# Designing an antibody Fv against the head to tail adaptor

Target, the head to tail adaptor: MANNKSISDELMKKARGFLRITIENDEVINTEITTLIKACRQDLIRNGITSTKAESEEDSLIETAILLYLKAEFGLDNKNYEKYRNSYETLRTELSLTSDYVNEVVKNVE

Starting Fv, with heavy (HC) and light (LC) chains each numbered sequentially: VH: QVQLLESGAVLARPGTSVKISCKASGFNIIDKPMHWVKQRPGQGLEWIGGNDLKKGKIMYDPKFQGRVTITADTSTSTVFMELSSLRSEDTAVYYCARVHLARLDYWGQGTLVTVSS VL: DIQMTQSPSSLSASVGDRVTITCKASQDIPLALSWYQQKPEKAPKSLIYYAKTLDDGVPSRFSGSGSGTDYTLTISSLQPEDFATYYCLQFFSSLLTFGGGTKVEIK

A model of the two together, with the target as the first chain:
């Protein structure tokens, strides 16, 4: 299921900028972007990342994952799809192996 | 704590081979790709190649024309780079480095290889 | 093969100055860029990865920005310990490529 957390205007501006979209009020474009962000969050959660992290707009690596996912999936640009998708999947895999992203509370003190 | 300890400096003659070791501690070398970087005296950094043991993938910069072989021994937690048919331009410091989150986050201290007649 | 053009090759600046170093990729490398600092006779040190994420222990005066082909490392207020050579690295291709380096000299 898609998550229901709202997407900030700031994240939408970053997403449009990353995709080189200058039109801010195109409902079709903005709906595609929000749909894909929600899909990315769900894909992260499906791969073991906590919902708290996957829904974060403050975590820089989660933001990067969202932007890479958008670069791969937005529109019909299949020229570099595999490279952009591989970049996303590599980051997703490394986050899923990082304790801060898969554990809610645990911190080792040495 | 992550550490990468490289083997000692080497003095070699042209046309011979050198094999550099990089012993890793603090992580499992199966879990993080290990790459090699060359730096000639007074020059910049040059990527040589890397080995991703989990994916079973090895990549080399074509500039080394098959003269480089990267291997690993998981039982000793050690990665190796062998450079054959040594030339004077192979005189350089060679670094091993660990890949994590699209960067080389830990580096060995470097191994100086000097190729002289 | 992705080429990285780093500029300037060297610069001189005073303590407190804002320093900007750029890397331009020959093709799109969506955020797959990292920055390194190297002091004489030392191994490089990772500063920034995924274009803008600071590595652990890196002072906040360092920042990264950019996307696509154009990336920037900024030192907001140069300190004496920032004398070093800086390199970018693209990690988008399986064949990694360093920029040529930027030597930062303190006046």
């Amino acid at each position: 299921m898609a998550n229901n957390k709202s997407i900030s205007d700031e994240l939408m501006k970053k997403a449009r900028g990353f995709l080189r979209i200058t039109i801010e009020n195109d409902e079709v474009i903005n709906t595609e972007i929000t749909t894909l962000i929600k899909a990315c969050r769900q894909d992260l959660i499906r791969n073991g990342i906590t919902s708290t992290k996957a829904e974060s707009e403050e975590d820089s690596l989660i933001e990067t994952a969202i932007l890479l996912y958008l670069k791969a999936e937005f529109g019909l640009d299949n020229k570099n799809y595999e490279k952009y998708r591989n970049s996303y999947e590599t980051l997703r895999t490394e986050l899923s192996l990082t304790s801060d992203y898969v554990n809610e509370v645990v911190k080792n003190v040495e | 704590q992550v550490q990468l300890l490289e083997s000692g400096a080497v003095l070699a003659r042209p046309g011979t081979s050198v094999k550099i070791s990089c012993k890793a501690s603090g992580f499992n070398i199966i879990d993080k790709p290990m790459h090699w970087v060359k730096q000639r005296p007074g020059q910049g950094l040059e990527w040589i190649g890397g080995n991703d043991l989990k994916k079973g993938k090895i990549m080399y910069d074509p500039k080394f024309q098959g003269r480089v072989t990267i291997t690993a021994d998981t039982s000793t937690s050690t990665v190796f780079m062998e450079l054959s048919s040594l030339r004077s331009e192979d005189t350089a410091v060679y670094y091993c480095a660990r890949v994590h989150l699209a960067r080389l986050d830990y580096w060995g201290q470097g191994t100086l290889v000097t190729v002289s007649s | 093969d992705i080429q990285m053009t780093q500029s300037p090759s060297s610069l001189s600046a005073s303590v407190g100055d804002r320093v900007t170093i750029t890397c331009k990729a020959s093709q799109d490398i969506p955020l797959a860029l990292s920055w390194y600092q190297q002091k004489p006779e030392k191994a490089p040190k990772s500063l920034i990865y995924y274009a803008k994420t600071l590595d652990d222990g890196v002072p906040s005066r360092f920042s990264g920005s950019g996307s696509g082909t154009d990336y920037t490392l900024t030192i907001s207020s140069l300190q004496p310990e920032d004398f070093a050579t800086y390199y970018c690295l693209q990690f988008f291709s399986s064949l990694l490529t360093f920029g040529g380096g930027t030597k930062v000299e303190i006046k």

Every structure and binding outcome here is computed, and nothing has been measured.

## 1. LC Y50L

LC Y50L, in CDR-L2, is predicted to weaken binding sharply relative to the starting Fv, our first reference. LC Tyr50 rests against target Thr64 and Leu91, both in helices. Leucine is hydrophobic but shorter, and may fail to span a surface that the flat ring covers. The altered Fv cannot be placed reliably on the target, so its contacts are unknown. Tyrosine stays.

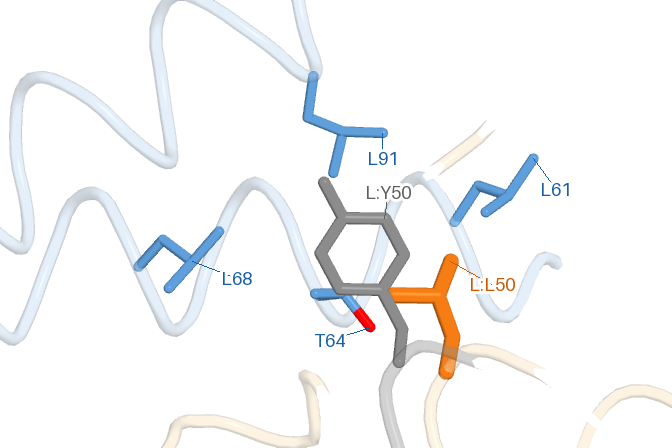
LC Y50L, with the old side chain in gray, the new one in orange, and target Leu61, Thr64, Leu68 and Leu91 in blue. In every panel, a dashed line is a polar contact in that particular model; a bond that most other predictions lack is treated as absent in the text.

## 2. LC D28S

The CDR-L1 replacement LC D28S greatly weakens predicted binding. In the reference, LC Asp28 forms a salt bridge with target Lys71 and a hydrogen bond with target Tyr84. Serine has no charge and less reach, which could cost both interactions, although the new complex is too uncertain to confirm this. The reference is unchanged.

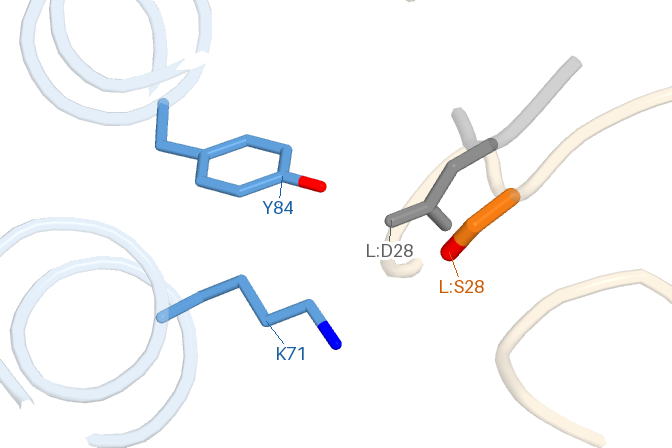
LC D28S beside target Lys71 and Tyr84.

## 3. HC K55R, LC P30F and LC T53F

Together, HC K55R, LC P30F and LC T53F are predicted to weaken binding severely, and none is kept. Beforehand, HC Lys55 only grazes target Thr90, while LC Pro30 lies against target Phe18, Lys71 and Tyr84. LC Thr53 hydrogen-bonds to target Ser60 and touches target Leu61.

No dependable arrangement emerges for this design. The phenylalanines might crowd sites that hold small residues, and one removes a hydrogen-bonding hydroxyl, but the three effects cannot be separated.

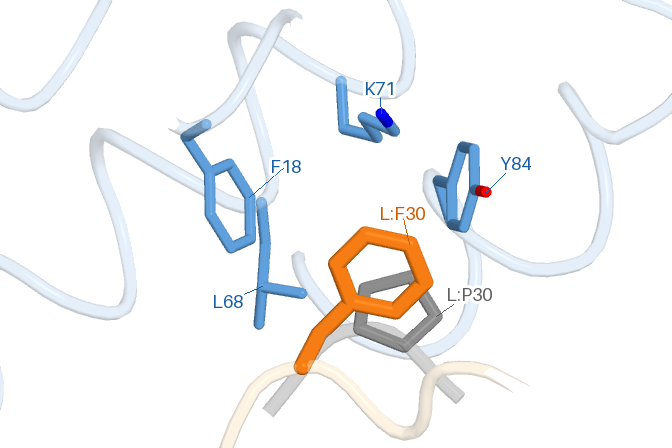
LC P30F among target Phe18, Leu68, Lys71 and Tyr84.

## 4. HC K54W, HC K55N and LC F92L

Combining HC K54W, HC K55N and LC F92L weakens predicted binding by a wide margin. The two CDR-H2 lysines have little or no contact with the target, whereas LC Phe92 in CDR-L3 leans on target Lys83 and Tyr84. Losing that ring could matter, as could a bulky tryptophan or the reduced positive charge. Without a trustworthy model of the new complex, the cause stays open. All three replacements are dropped.

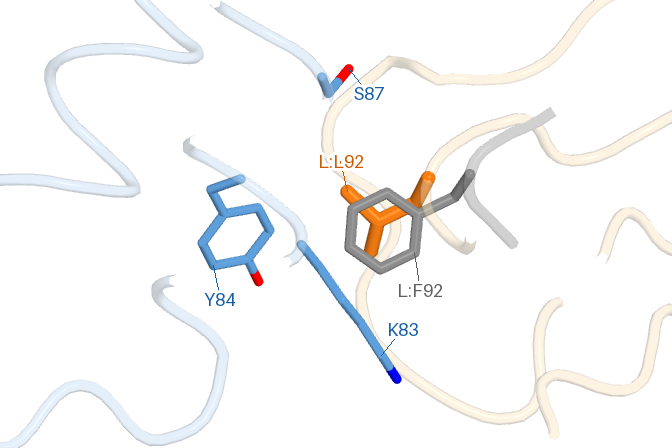
LC F92L near target Lys83, Tyr84 and Ser87.

## 5. HC H100F

HC H100F, in CDR-H3, is predicted to strengthen binding, and this design becomes the reference. The histidine only brushes target Glu94 and Thr98, while phenylalanine settles against Glu94. Even a charged residue like glutamate has methylene groups, and a larger, less polar ring probably covers them better.

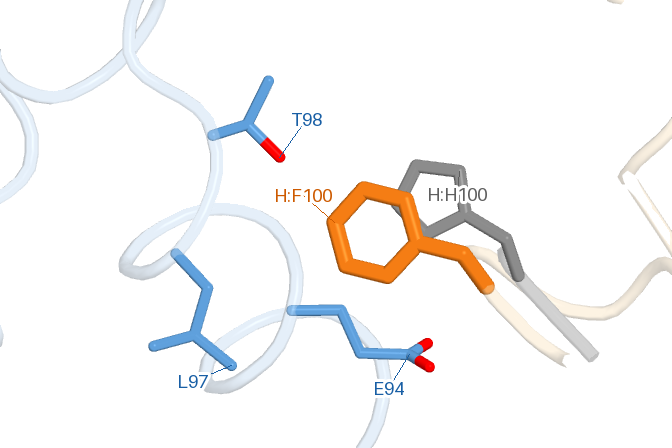
HC H100F with target Glu94, Leu97 and Thr98.

## 6. LC P30A

Predicted binding strengthens with LC P30A, which joins HC H100F in the reference. Proline contacts target Phe18 and Tyr84. Alanine keeps Tyr84, gives up Phe18 and gains a backbone hydrogen bond to target Ser87. Nearby, LC Asp28 adds a backbone hydrogen bond to target Lys83 and packs against Lys83 and Tyr84, while LC Phe92 loses touch with Tyr84.

Unlike proline, alanine has a backbone NH and no ring restricting its torsion angles. The benefit may therefore come from letting CDR-L1 resettle along the target helix.

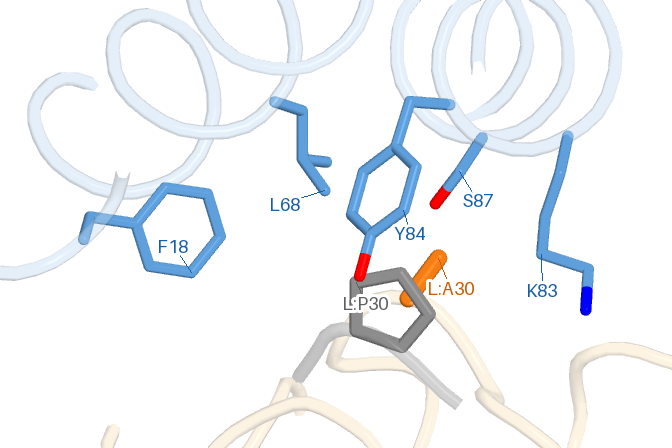
LC P30A amid target Phe18, Leu68, Lys83, Tyr84 and Ser87.

## 7. HC L101V, LC K52N and LC T53V

A design carrying HC L101V, LC K52N and LC T53V is predicted to weaken binding greatly and is set aside. HC Val101 preserves leucine's packing and backbone hydrogen bond with target Glu94. LC Asn52, however, loses lysine's salt bridge to target Glu63 and scarcely reaches target Ser60. LC Val53 still sits against target Ser60 and Leu61 but lacks threonine's hydrogen bond to Ser60. The CDR-L1 backbone bonds to target Lys83 and Ser87 also disappear.

Lost polar pairing is a plausible explanation, though no single replacement can be blamed.

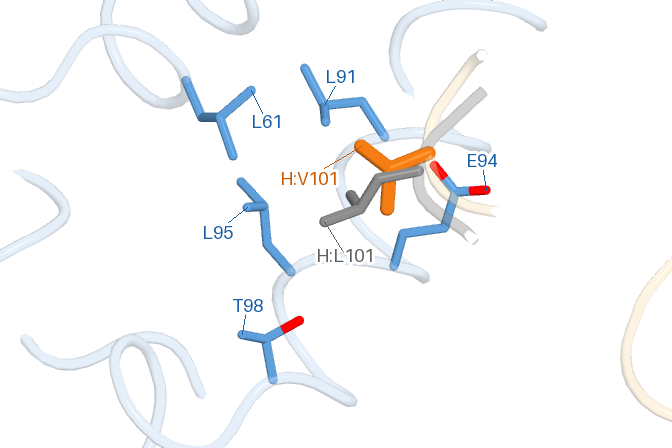
HC L101V with target Leu61, Leu91, Glu94, Leu95 and Thr98.

## 8. LC L31F

LC L31F leaves predicted binding about the same, so the reference keeps leucine. This CDR-L1 side chain touches target Phe18 and Leu68, and phenylalanine extends the contact to target Thr64 and Leu67. Meanwhile, LC Ala30 loses its backbone hydrogen bond to target Ser87. The largely hydrophobic patch accommodates a ring, but the wider packing and the lost bond may cancel.

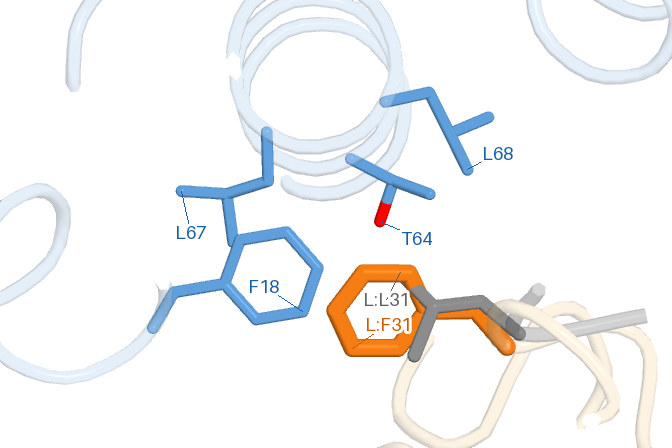
LC L31F against target Phe18, Thr64, Leu67 and Leu68.

## 9. HC L101H

With HC L101H, binding is predicted to weaken markedly, and leucine is retained. Histidine still lies against target Glu94, but the backbone hydrogen bond to that residue is gone. Target Leu61, Leu91 and Leu95 are nearby, so a polar ring may sit poorly here and displace CDR-H3. A side-chain replacement can thus cost a main-chain bond.

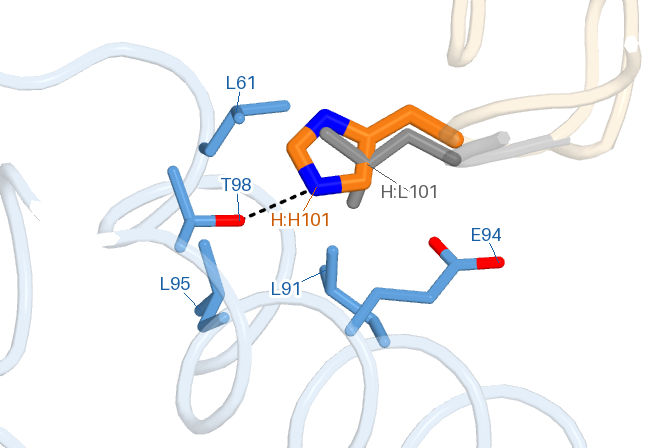
HC L101H near target Leu61, Leu91, Glu94 and Leu95.

## 10. LC Y50R

LC Y50R is predicted to weaken binding and is not adopted. Arginine keeps tyrosine's contacts with target Leu61 and Leu91, loses Thr64, and adds a hydrogen bond to target Ser87 and a salt bridge to target Glu94. Elsewhere, HC Phe100 gains contact with target Thr98, but HC Leu101 loses its backbone bond to Glu94 and LC Asp28 stops packing against target Lys83.

The new polar interactions may not repay the cost of removing a ring and partly burying a charge among leucines.

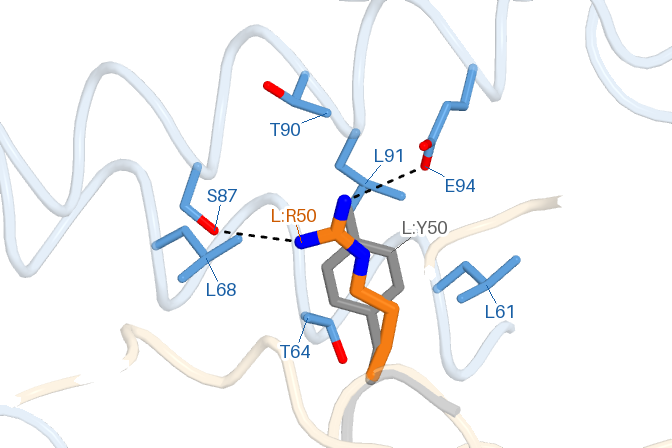
LC Y50R among target Leu61, Thr64, Ser87, Leu91 and Glu94.

## 11. HC L101Q

The replacement HC L101Q weakens predicted binding substantially, leaving the reference as it is. Like histidine, glutamine maintains contact with target Glu94 but forfeits the backbone hydrogen bond. Two differently shaped polar residues behave alike, whereas valine in design 7 preserves the bond. This suggests that an aliphatic side chain helps position the backbone.

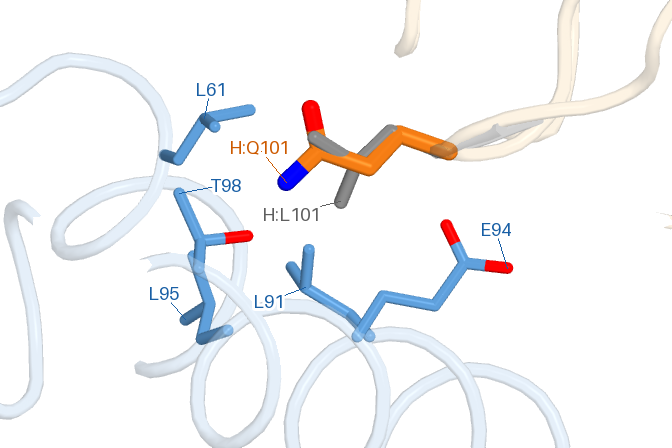
HC L101Q beside target Leu61, Leu91, Glu94 and Leu95.

## 12. LC D28W

Binding is predicted to weaken steeply with LC D28W, so aspartate stays. In the reference, LC Asp28 lies against target Lys83 and Tyr84 and hydrogen-bonds to both. Tryptophan instead contacts target Phe18 and Arg20. Its neighbors are affected too: LC Gln27 loses its hydrogen bond to target Lys83, LC Ala30 its bond to target Ser87, and LC Leu31 its contact with target Leu68.

Since both small serine and large tryptophan fare poorly, this position probably depends on aspartate's compact carboxylate.

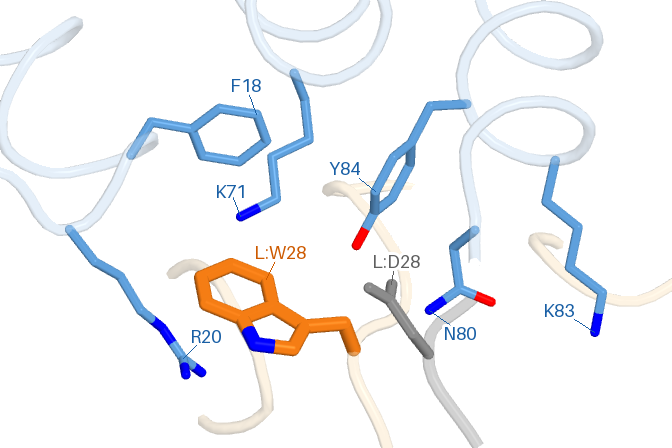
LC D28W with target Phe18, Arg20, Lys83 and Tyr84.

## 13. LC L31F, LC F91L and LC F92E

Made together, LC L31F, LC F91L and LC F92E are predicted to strengthen binding, and all three enter the reference. LC Phe31 again adds target Thr64 and Leu67 to the contacts with Phe18 and Leu68. In CDR-L3, neither residue at position 91 has a lasting target contact, and LC Glu92 lies against target Lys83 as phenylalanine does. LC Ala30 loses its bond to target Ser87, and packing is lost between LC Asp28 and target Lys83 and between LC Thr53 and target Ser60.

Because LC L31F alone is neutral, the gain seems to need one or both CDR-L3 replacements, perhaps in concert with it. Glutamate could complement the lysine's charge, but no salt bridge appears, and the contacts do not settle the cause.

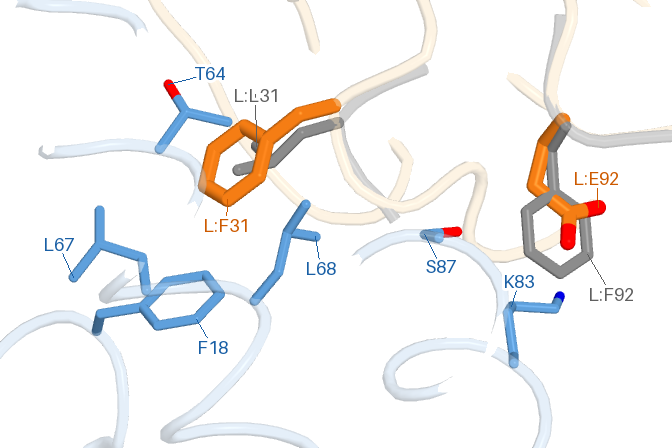
LC L31F and LC F92E with target Phe18, Thr64, Leu67, Leu68, Lys83 and Ser87.

## 14. LC Y50R

On the updated reference, LC Y50R is again predicted to weaken binding and is discarded. Arginine retains target Leu61 and Leu91, loses Thr64 and forms a salt bridge with target Glu94. This time the backbone bond of HC Leu101 survives, so its loss cannot explain both results. The missing aromatic ring is a likelier common cause, and also fits LC Y50L.

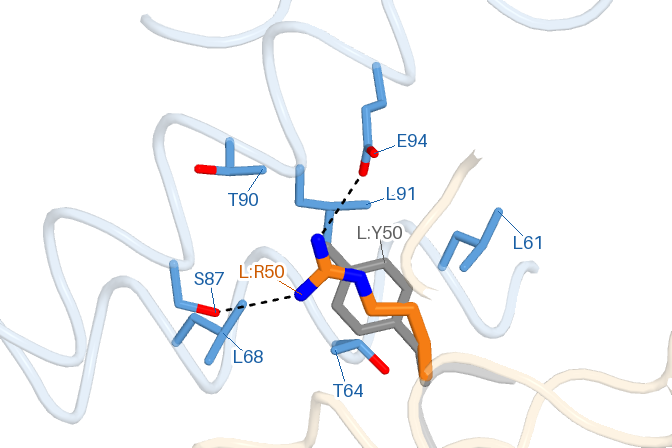
LC Y50R beside target Leu61, Thr64, Leu91 and Glu94.

## 15. HC K57I

HC K57I makes no appreciable difference to predicted binding, and lysine remains. Neither side chain at this CDR-H2 position contacts the target consistently, which probably explains why exchanging a charge for a hydrophobic group matters so little.

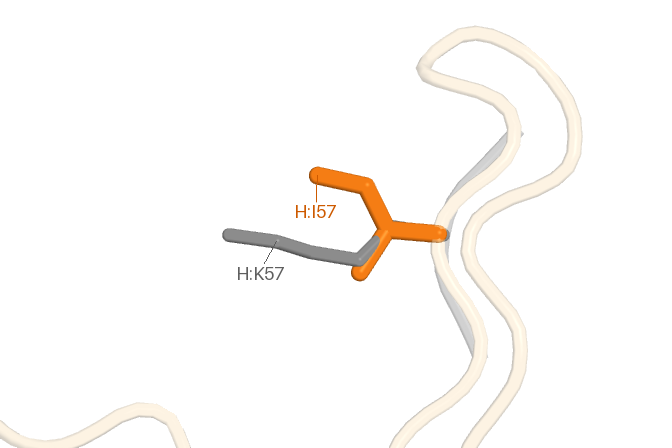
HC K57I, with no target residue close enough to be drawn.

## The final design and what the target favors

Design 13 is the best overall, with predicted binding much stronger than that of the starting Fv. It carries HC H100F and LC P30A, L31F, F91L and F92E.

Its sequence: VH: QVQLLESGAVLARPGTSVKISCKASGFNIIDKPMHWVKQRPGQGLEWIGGNDLKKGKIMYDPKFQGRVTITADTSTSTVFMELSSLRSEDTAVYYCARVFLARLDYWGQGTLVTVSS VL: DIQMTQSPSSLSASVGDRVTITCKASQDIAFALSWYQQKPEKAPKSLIYYAKTLDDGVPSRFSGSGSGTDYTLTISSLQPEDFATYYCLQLESSLLTFGGGTKVEIK

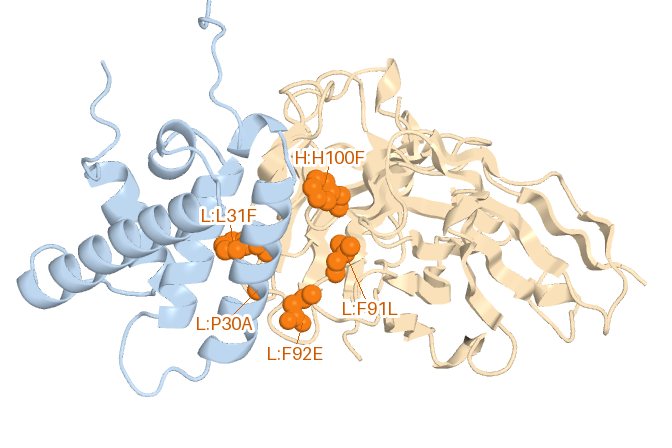
The whole final complex, with the target in pale blue, the binder in pale orange and side chains that differ from the start as orange spheres.

The final interface is modelled with confidence and rests mainly on CDR-L1, CDR-L2 and CDR-H3 meeting the target's helices. Framework residues contribute too, with LC Tyr49 against target Leu61 and LC Ser67 against target Phe18.

For packing, the predictions favor aromatic LC Tyr50 across target Leu61, Thr64 and Leu91, and HC Phe100 against target Glu94 and Leu97. They prefer aliphatic HC Leu101, with its backbone bond to Glu94, and accept leucine or phenylalanine at LC position 31, facing target Phe18 and Leu68.

Around target Lys83 and Tyr84, they favor hydrogen-bonding LC Asp28 and small LC Ala30, while LC Leu91 and Glu92 are supported only in combination. LC Lys52 and Thr53 appear worth keeping as polar partners for target Glu63 and Ser60, though neither is varied alone.

The predictions argue against polar residues at HC position 101, leucine or arginine at LC position 50, and serine or tryptophan at LC position 28. On this surface, an added salt bridge or a larger side chain is not enough by itself to strengthen predicted binding.